A binder to this site on the DUF4430 domain-containing protein from Enterococcus has to satisfy two kinds of chemistry at once. The strands expose aromatic and methionine side chains, which call for nonpolar cover, while acidic and polar groups around them need either water or hydrogen-bond partners.

Target sequence: MKKKWLIAVSSLIMGGVLSACSTGNDKQMADTSQAGTTTTSEAQKLLVTIEIKEDGKQLVEKNIQVPVGTSVFDALKDSFEIKDDKGFITEIDGKSQDETAGKYWMYTVNGAEATVGAKDYVLNDKDTVVFELSSM

Starting nanobody: EVQLVESGGGLVQPGGSLRLSCAASGRTYPPSMMGWFRQAPGQEREFVALIISYGGYIDYSDSAKGRFTISRDNAKNTVYLQMNSLKPEDTGVYFCAARTSSYPISTYWGQGTQVTVSS

Predicted structure:
Amino acid sequence: MKKKWLIAVSSLIMGGVLSACSTGNDKQMADTSQAGTTTTSEAQKLLVTIEIKEDGKQLVEKNIQVPVGTSVFDALKDSFEIKDDKGFITEIDGKSQDETAGKYWMYTVNGAEATVGAKDYVLNDKDTVVFELSSM
Amino acid sequence: EVQLVESGGGLVQPGGSLRLSCAASGRTYPPSMMGWFRQAPGQEREFVALIISYGGYIDYSDSAKGRFTISRDNAKNTVYLQMNSLKPEDTGVYFCAARTSSYPISTYWGQGTQVTVSS
Repeated sequence: MKKKWLIAVSSLIMGGVLSACSTGNDKQMADTSQAGTTTTSEAQKLLVTIEIKEDGKQLVEKNIQVPVGTSVFDALKDSFEIKDDKGFITEIDGKSQDETAGKYWMYTVNGAEATVGAKDYVLNDKDTVVFELSSM
Repeated sequence: EVQLVESGGGLVQPGGSLRLSCAASGRTYPPSMMGWFRQAPGQEREFVALIISYGGYIDYSDSAKGRFTISRDNAKNTVYLQMNSLKPEDTGVYFCAARTSSYPISTYWGQGTQVTVSS
């Protein structure tokens, strides 16, 4: 099954805990404690594979590094020239959907059917994203 | 495997309305893409409308725009096509179609429902 980004969840939990200290000093010493942790942090990177296919044939495969918190949409946009209609991908590297033929860009992550739009899927380390252009 | 069951076709006068329904079953997750195609005798099957289960993306053929409305009830895994201002050229068999995006990518078709618009 897909793994959620543990770091993102941990950061949210840590922030929640530290907000209970919105007193007792400058403002929120929790940020100071968090700052100590973040001084060792560099941009955390995920290894993600993006595969572009058409009618079952692989056209391109890229292994990329992206920051924690990156969506499928943003990872695709960073690696390919895309067009979208309010977040729905309509073209990748000059290959556009064909409404008359019922040919559209659809995606999976780790082989699983997408249940959210590409802008709403937050990537995990070692995720494999496949965008495929095919007709109905 | 996905099973598609269409209903709602019939005979109607020009200017009339029909509502088609397509219930999808046979998977834990609904198919990502569902839509409607139609076929008149002696013609190739042509696109009418589609809807993506996530993000609300909808597309129509030029002939359907402004007269037909596609909608989806994800809880019932059912897609609807409201057809208004029907014309004789809308006559044909209307097929529901579904396509999965998970591997292997598969396309499924319903049996079709007849729509006849005659003056």

Every structure and every change in binding described here is a computed prediction, and none has been measured. Residues are numbered sequentially along each chain, without an antibody numbering scheme. Each mutant is made from the current lead, initially the starting nanobody, and compared with it.

## Mutant 1: Pro30 to Asn

Pro30, in the binder's CDR1, has no steady contact with the target. With Asn in its place, computed binding is essentially unchanged, and the mutation is not kept. Asn30 finds no partner either, which probably explains why exchanging a rigid ring for a flexible amide matters so little.

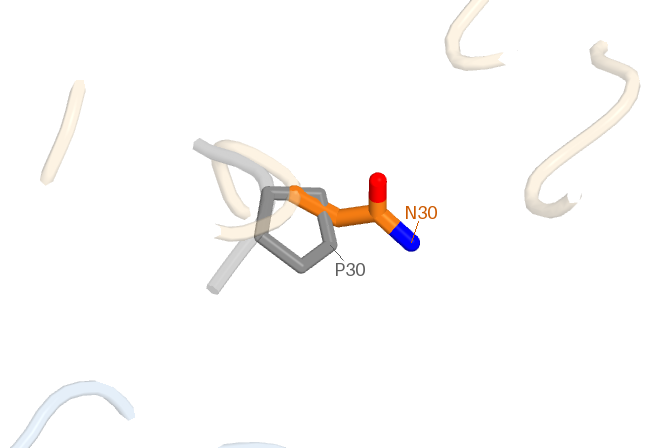
Pro30 to Asn, with the old side chain in gray and the new one in orange; target residues, blue in these close-ups, are too distant to appear here. Here and below, any dashes link polar atoms that lie close in one sampled model; some don't hold up in repeat predictions, and the text doesn't count them.

## Mutant 2: Leu50 to Tyr, Arg99 to Met

Leu50 in CDR2 rests against target Tyr104. Arg99 in CDR3 hydrogen-bonds to target Ser134, including its backbone, and lies along Met136. Predicted affinity falls when both are replaced, so the starting design remains the current lead.

Tyr50 reaches Gly102 and Met136 as well as Tyr104. Met99 keeps the Met136 contact but loses the hydrogen bonds, and binder Ser32 no longer nestles against target Glu113. The missing polar bonds may outweigh the added nonpolar contact, although the bulk of Tyr50 could also be responsible.

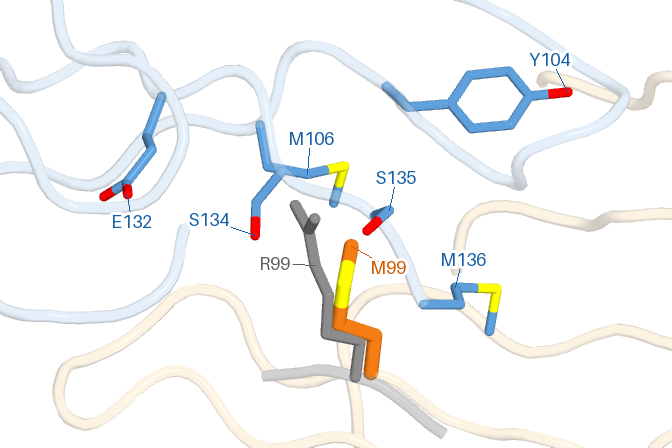
Arg99 to Met, shown with target Tyr104, Met106, Glu132, Ser134, Ser135 and Met136.

## Mutant 3: Ser102 to His

Ser102 in CDR3 sits against target Glu113 and hydrogen-bonds to it through both backbone and side chain. The modelled interface is about as good with His, and the current lead stands. His102 reproduces the same interactions, so the larger ring appears to be accommodated without adding anything.

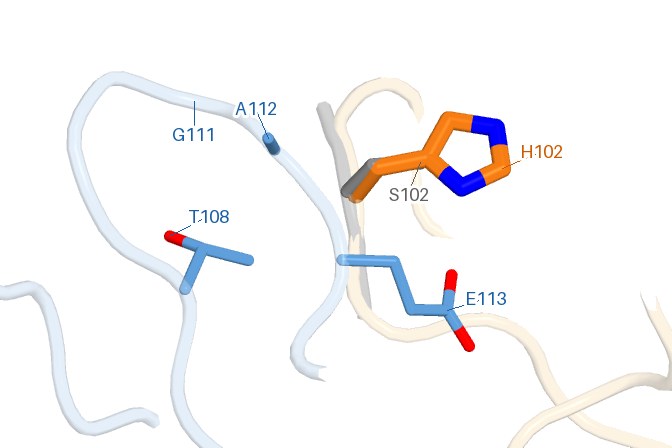
Ser102 to His, shown with target Thr108, Gly111, Ala112 and Glu113.

## Mutant 4: Met33 to Ala, Ser101 to Leu

Met33 in CDR1 contacts target Tyr104, Met106 and Met136, while Ser101 in CDR3 offers only a backbone hydrogen bond to Glu113. The double mutant is predicted to bind more tightly and becomes the current lead.

Leu101 retains the backbone bond and adds side-chain contact with target Met106, Thr108 and Glu113. Ala33 still meets both methionines but gives up Tyr104. Binder Phe47 now reaches target Gly102 and Tyr104, and Leu50 reaches Met136, while Ser32 and Ser102 lose part of their hold on Glu113. Leucine plausibly covers exposed nonpolar surface, and alanine may let its neighbours settle closer, but the two contributions cannot be separated.

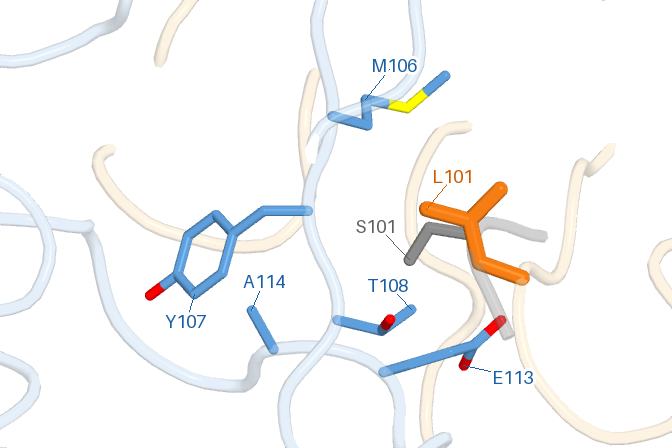
Ser101 to Leu, shown with target Met106, Tyr107, Thr108, Glu113 and Ala114.

## Mutant 5: Pro30 to Met, Ser53 to Ile

In the current lead, Pro30 just grazes target Glu113, and Ser53 in CDR2 has no persistent contact. Computed binding goes down with this pair, and neither mutation is carried forward.

Neither new side chain engages the target, and binder Tyr54 loses its contact with target Ala114. One possibility is that the branched Ile53 disturbs the loop that presents Tyr54, though a contribution from Met30 cannot be excluded.

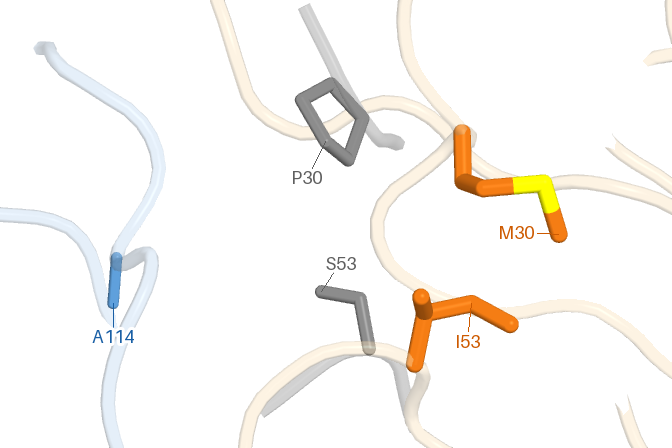
Pro30 to Met and Ser53 to Ile, shown with target Ala114.

## Mutant 6: Ile105 to Pro

Ile105 in CDR3 makes only marginal contact with target Glu132. With Pro, the modelled interface improves, and this mutant becomes the current lead. Pro105 has no steady target contact, so the contacts do not explain the gain. Proline restricts backbone rotation and may help hold CDR3 in a shape suited to the site.

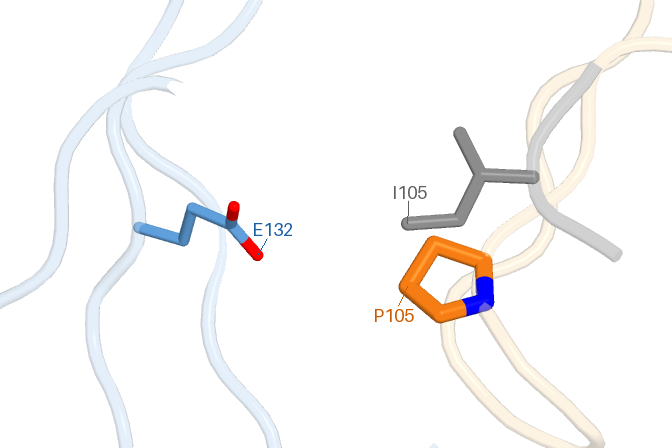
Ile105 to Pro, shown with target Glu132.

## Mutant 7: Arg27 to Lys, Gly55 to Asp

Arg27 in CDR1 forms a salt bridge with target Glu113 in the starting design, but in the current lead neither it nor Gly55 in CDR2 touches the target consistently. Predicted affinity rises sharply, and both mutations are carried forward.

Lys27 stays clear of the target, whereas Asp55 lies against target Gly117. The adjacent binder residue, Tyr54, gains a backbone-to-backbone hydrogen bond with Gly117, and Ser102 recovers its side-chain bond and close fit to Glu113. These changes suggest that Asp55 settles the CDR2 turn against the target, but no mutant tests it apart from Lys27.

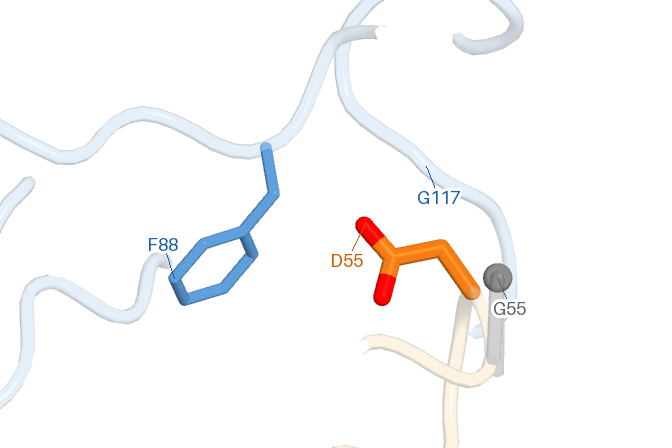
Gly55 to Asp, shown with target Phe88 and Gly117.

## Mutant 8: Tyr54 to Ile, Tyr103 to Ser

Tyr54 lies across target Tyr107 and the stretch from Ala114 to Gly117, hydrogen-bonding to the backbones of Tyr107 and Gly117. Tyr103 in CDR3 only brushes target Gly111. The modelled interface deteriorates severely, and the mutant is discarded.

Ile54 retains Ala114, Thr115 and Val116 but loses Tyr107, Gly117 and the hydrogen bonds. Binder Asp55 also leaves Gly117, and Leu101 trades Tyr107 for Glu113. Since Ser103 keeps the same faint contact as before, position 54 is the likelier cause: isoleucine has neither the reach of the ring nor its hydroxyl.

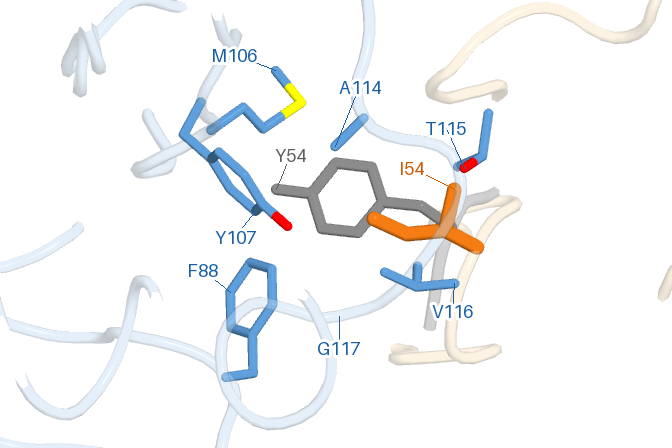
Tyr54 to Ile, shown with target Phe88, Met106, Tyr107 and Ala114 through Gly117.

## Mutant 9: Asp59 to Glu

Asp59, at the end of CDR2, hydrogen-bonds to target Gln97 and Tyr104 and touches the latter, despite lying near the like charge of Glu99. Lengthening it to Glu makes computed binding go down steeply, so Asp stays.

Glu59 still touches Tyr104, but the hydrogen bonds are gone and it now presses against Glu99. The extra methylene probably carries the carboxylate past its partners, leaving the repulsion uncompensated.

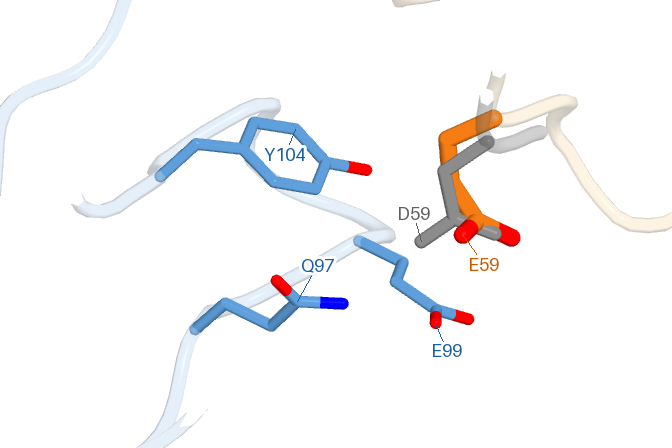
Asp59 to Glu, shown with target Gln97, Glu99 and Tyr104.

## Mutant 10: Pro30 to Ser, Arg99 to Ala

Pro30 skims target Glu113, while Arg99 hydrogen-bonds to Ser134 and rests on Met136. This mutant is predicted to bind much more weakly and is set aside.

The nanobody shifts its pose, placing Ala99 against Trp5 and Val9 near the target's N-terminus. Ser30 has no steady contact, and binder Leu50 loses target Met136. Because position 30 earlier tolerates Asn, the more probable cause is removal of the long polar side chain that ties CDR3 to the target's C-terminal end.

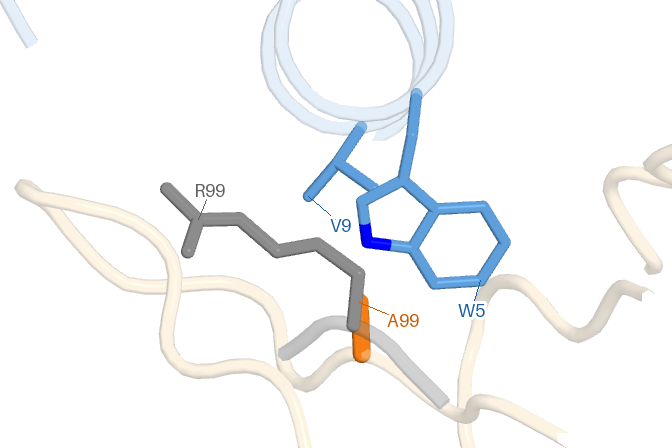
Arg99 to Ala, with the old binder laid onto the new pose and target Trp5 and Val9 drawn.

## Mutant 11: Asp55 to Thr, Thr107 to Ser

Asp55 contacts target Gly117, and binder Thr107 in CDR3 contacts target Met136. Predicted affinity falls, leaving the current lead in place.

Thr55 makes only glancing contact with Phe88 and Gly117, and binder Tyr54 loses both its backbone bond and its close fit to Gly117. Ser107 merely brushes Ser135 and Met136, and binder Ala97 takes over from Ala33 against Met136. The result is consistent with Asp55 supporting the CDR2 turn, but losing the methyl group of Thr107 may also matter.

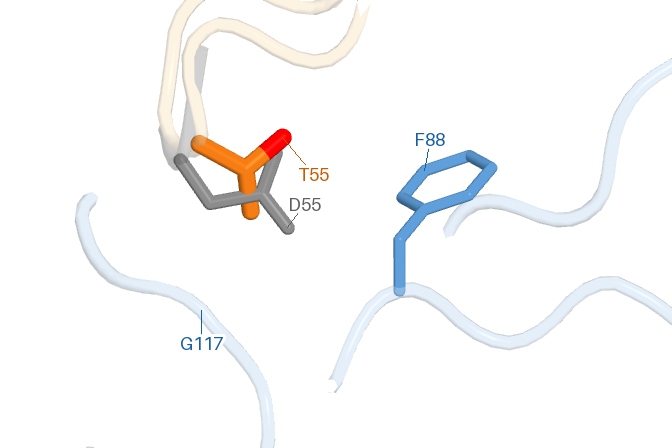
Asp55 to Thr, shown with target Phe88 and Gly117.

## Mutant 12: Leu50 to Lys

Leu50 now spans target Tyr104 and Met136. With Lys alone substituted, the modelled interface deteriorates greatly, and Leu is retained. Lys50 touches the same residues, so the identity of its partners does not account for the loss. The likely cost is burying a charged amine in a nonpolar patch with no salt bridge to compensate.

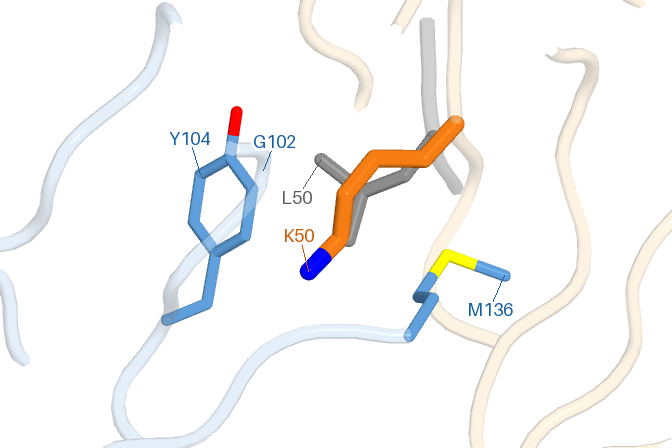
Leu50 to Lys, shown with target Gly102, Tyr104 and Met136.

## Mutant 13: Arg99 to Lys, Ser102 to Arg

Arg99 engages target Ser134 and Met136, and Ser102 holds Glu113 through backbone and side chain. Computed binding stays about level, and the current lead is unchanged.

Lys99 keeps the Met136 contact and hydrogen-bonds to the backbone of target Ser135 instead. Arg102 preserves only the backbone bond to Glu113 and forms no salt bridge. Unless the mutations offset each other, position 99 seems to accept either long basic residue, and position 102 relies mainly on its backbone.

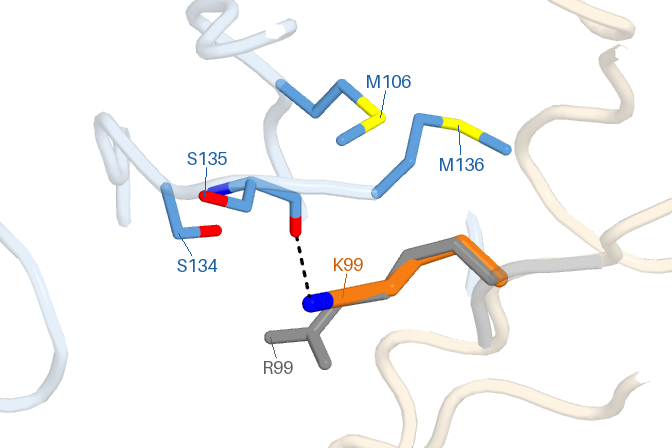
Arg99 to Lys, shown with target Met106, Ser134, Ser135 and Met136.

## Mutant 14: Leu50 to Phe, Tyr57 to Lys

Leu50 contacts target Tyr104 and Met136. Tyr57 in CDR2 fits against Asp85, Phe88 and Tyr104 and hydrogen-bonds to Gln97. Predicted affinity falls far below that of the current lead, and both mutations are dropped.

Phe50 keeps the partners of leucine, but Lys57 retains only Phe88 and does not pair with Asp85. Binder Asp55 also loses target Gly117. Removing the tyrosine ring and hydroxyl is the clearest explanation, although Phe50 may add crowding.

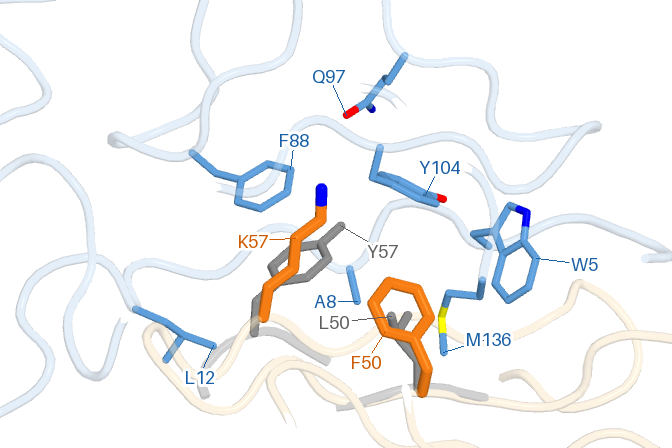
Tyr57 to Lys and Leu50 to Phe, with the old binder laid onto the new pose and target residues including Trp5, Phe88, Gln97, Tyr104 and Met136 drawn.

## Mutant 15: Asp59 to Val

Asp59 bonds to target Gln97 and Tyr104 while sitting close to Glu99. With the uncharged Val, the nanobody is predicted to bind far more weakly, and the mutation is not adopted.

Val59 touches only Glu99. Binder Ser32 gains target Met106, and Ala33 and Ile52 gain Tyr104, but Ala33 loses Met136, Phe47 loses Tyr104 and Tyr54 loses its backbone bond to Gly117. Glu and Val both forfeit the hydrogen bonds of Asp59, which suggests that these bonds are worth more than relief from the nearby negative charge.

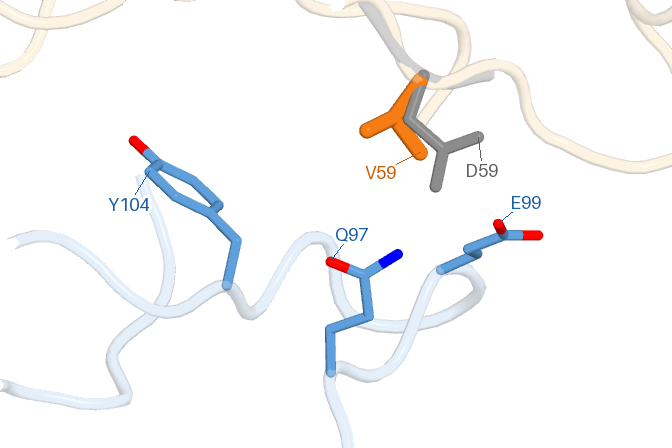
Asp59 to Val, shown with target Gln97, Glu99 and Tyr104.

## Final design and requirements of the site

The best design overall is mutant 7, which carries Arg27 to Lys, Met33 to Ala, Gly55 to Asp, Ser101 to Leu and Ile105 to Pro. It is predicted to bind much more tightly than the starting nanobody, and its interface is modelled with confidence.

Final sequence: EVQLVESGGGLVQPGGSLRLSCAASGKTYPPSAMGWFRQAPGQEREFVALIISYDGYIDYSDSAKGRFTISRDNAKNTVYLQMNSLKPEDTGVYFCAARTLSYPPSTYWGQGTQVTVSS

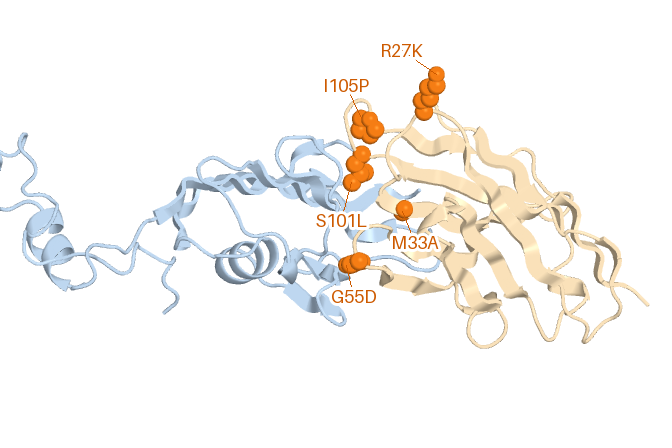
The final complex, with the target in pale blue, the binder in pale orange and side chains that differ from the start as orange spheres.

The predictions favor nonpolar cover for target Tyr104, Met106 and Met136, supplied by binder Phe37, Phe47, Leu50, Ile52 and Leu101, with a small Ala33 among them. CDR2 carries much of the polar fit: Tyr54 bonds to the target backbone at Tyr107 and Gly117, Asp55 lies against Gly117, Tyr57 covers Phe88 and bonds to Gln97, and the short Asp59 reaches Gln97 and Tyr104. In CDR3, they favor a long basic residue at 99 for target Ser134 to Met136, backbone bonds from 101 and 102 to Glu113, and Pro at 105. The side chain at 102 appears more forgiving.

The predictions most clearly disfavor Lys at 50 and Glu or Val at 59. Evidence from paired mutations also argues against aromatic residues at 50, replacing either CDR2 tyrosine, and a nonpolar residue at 99.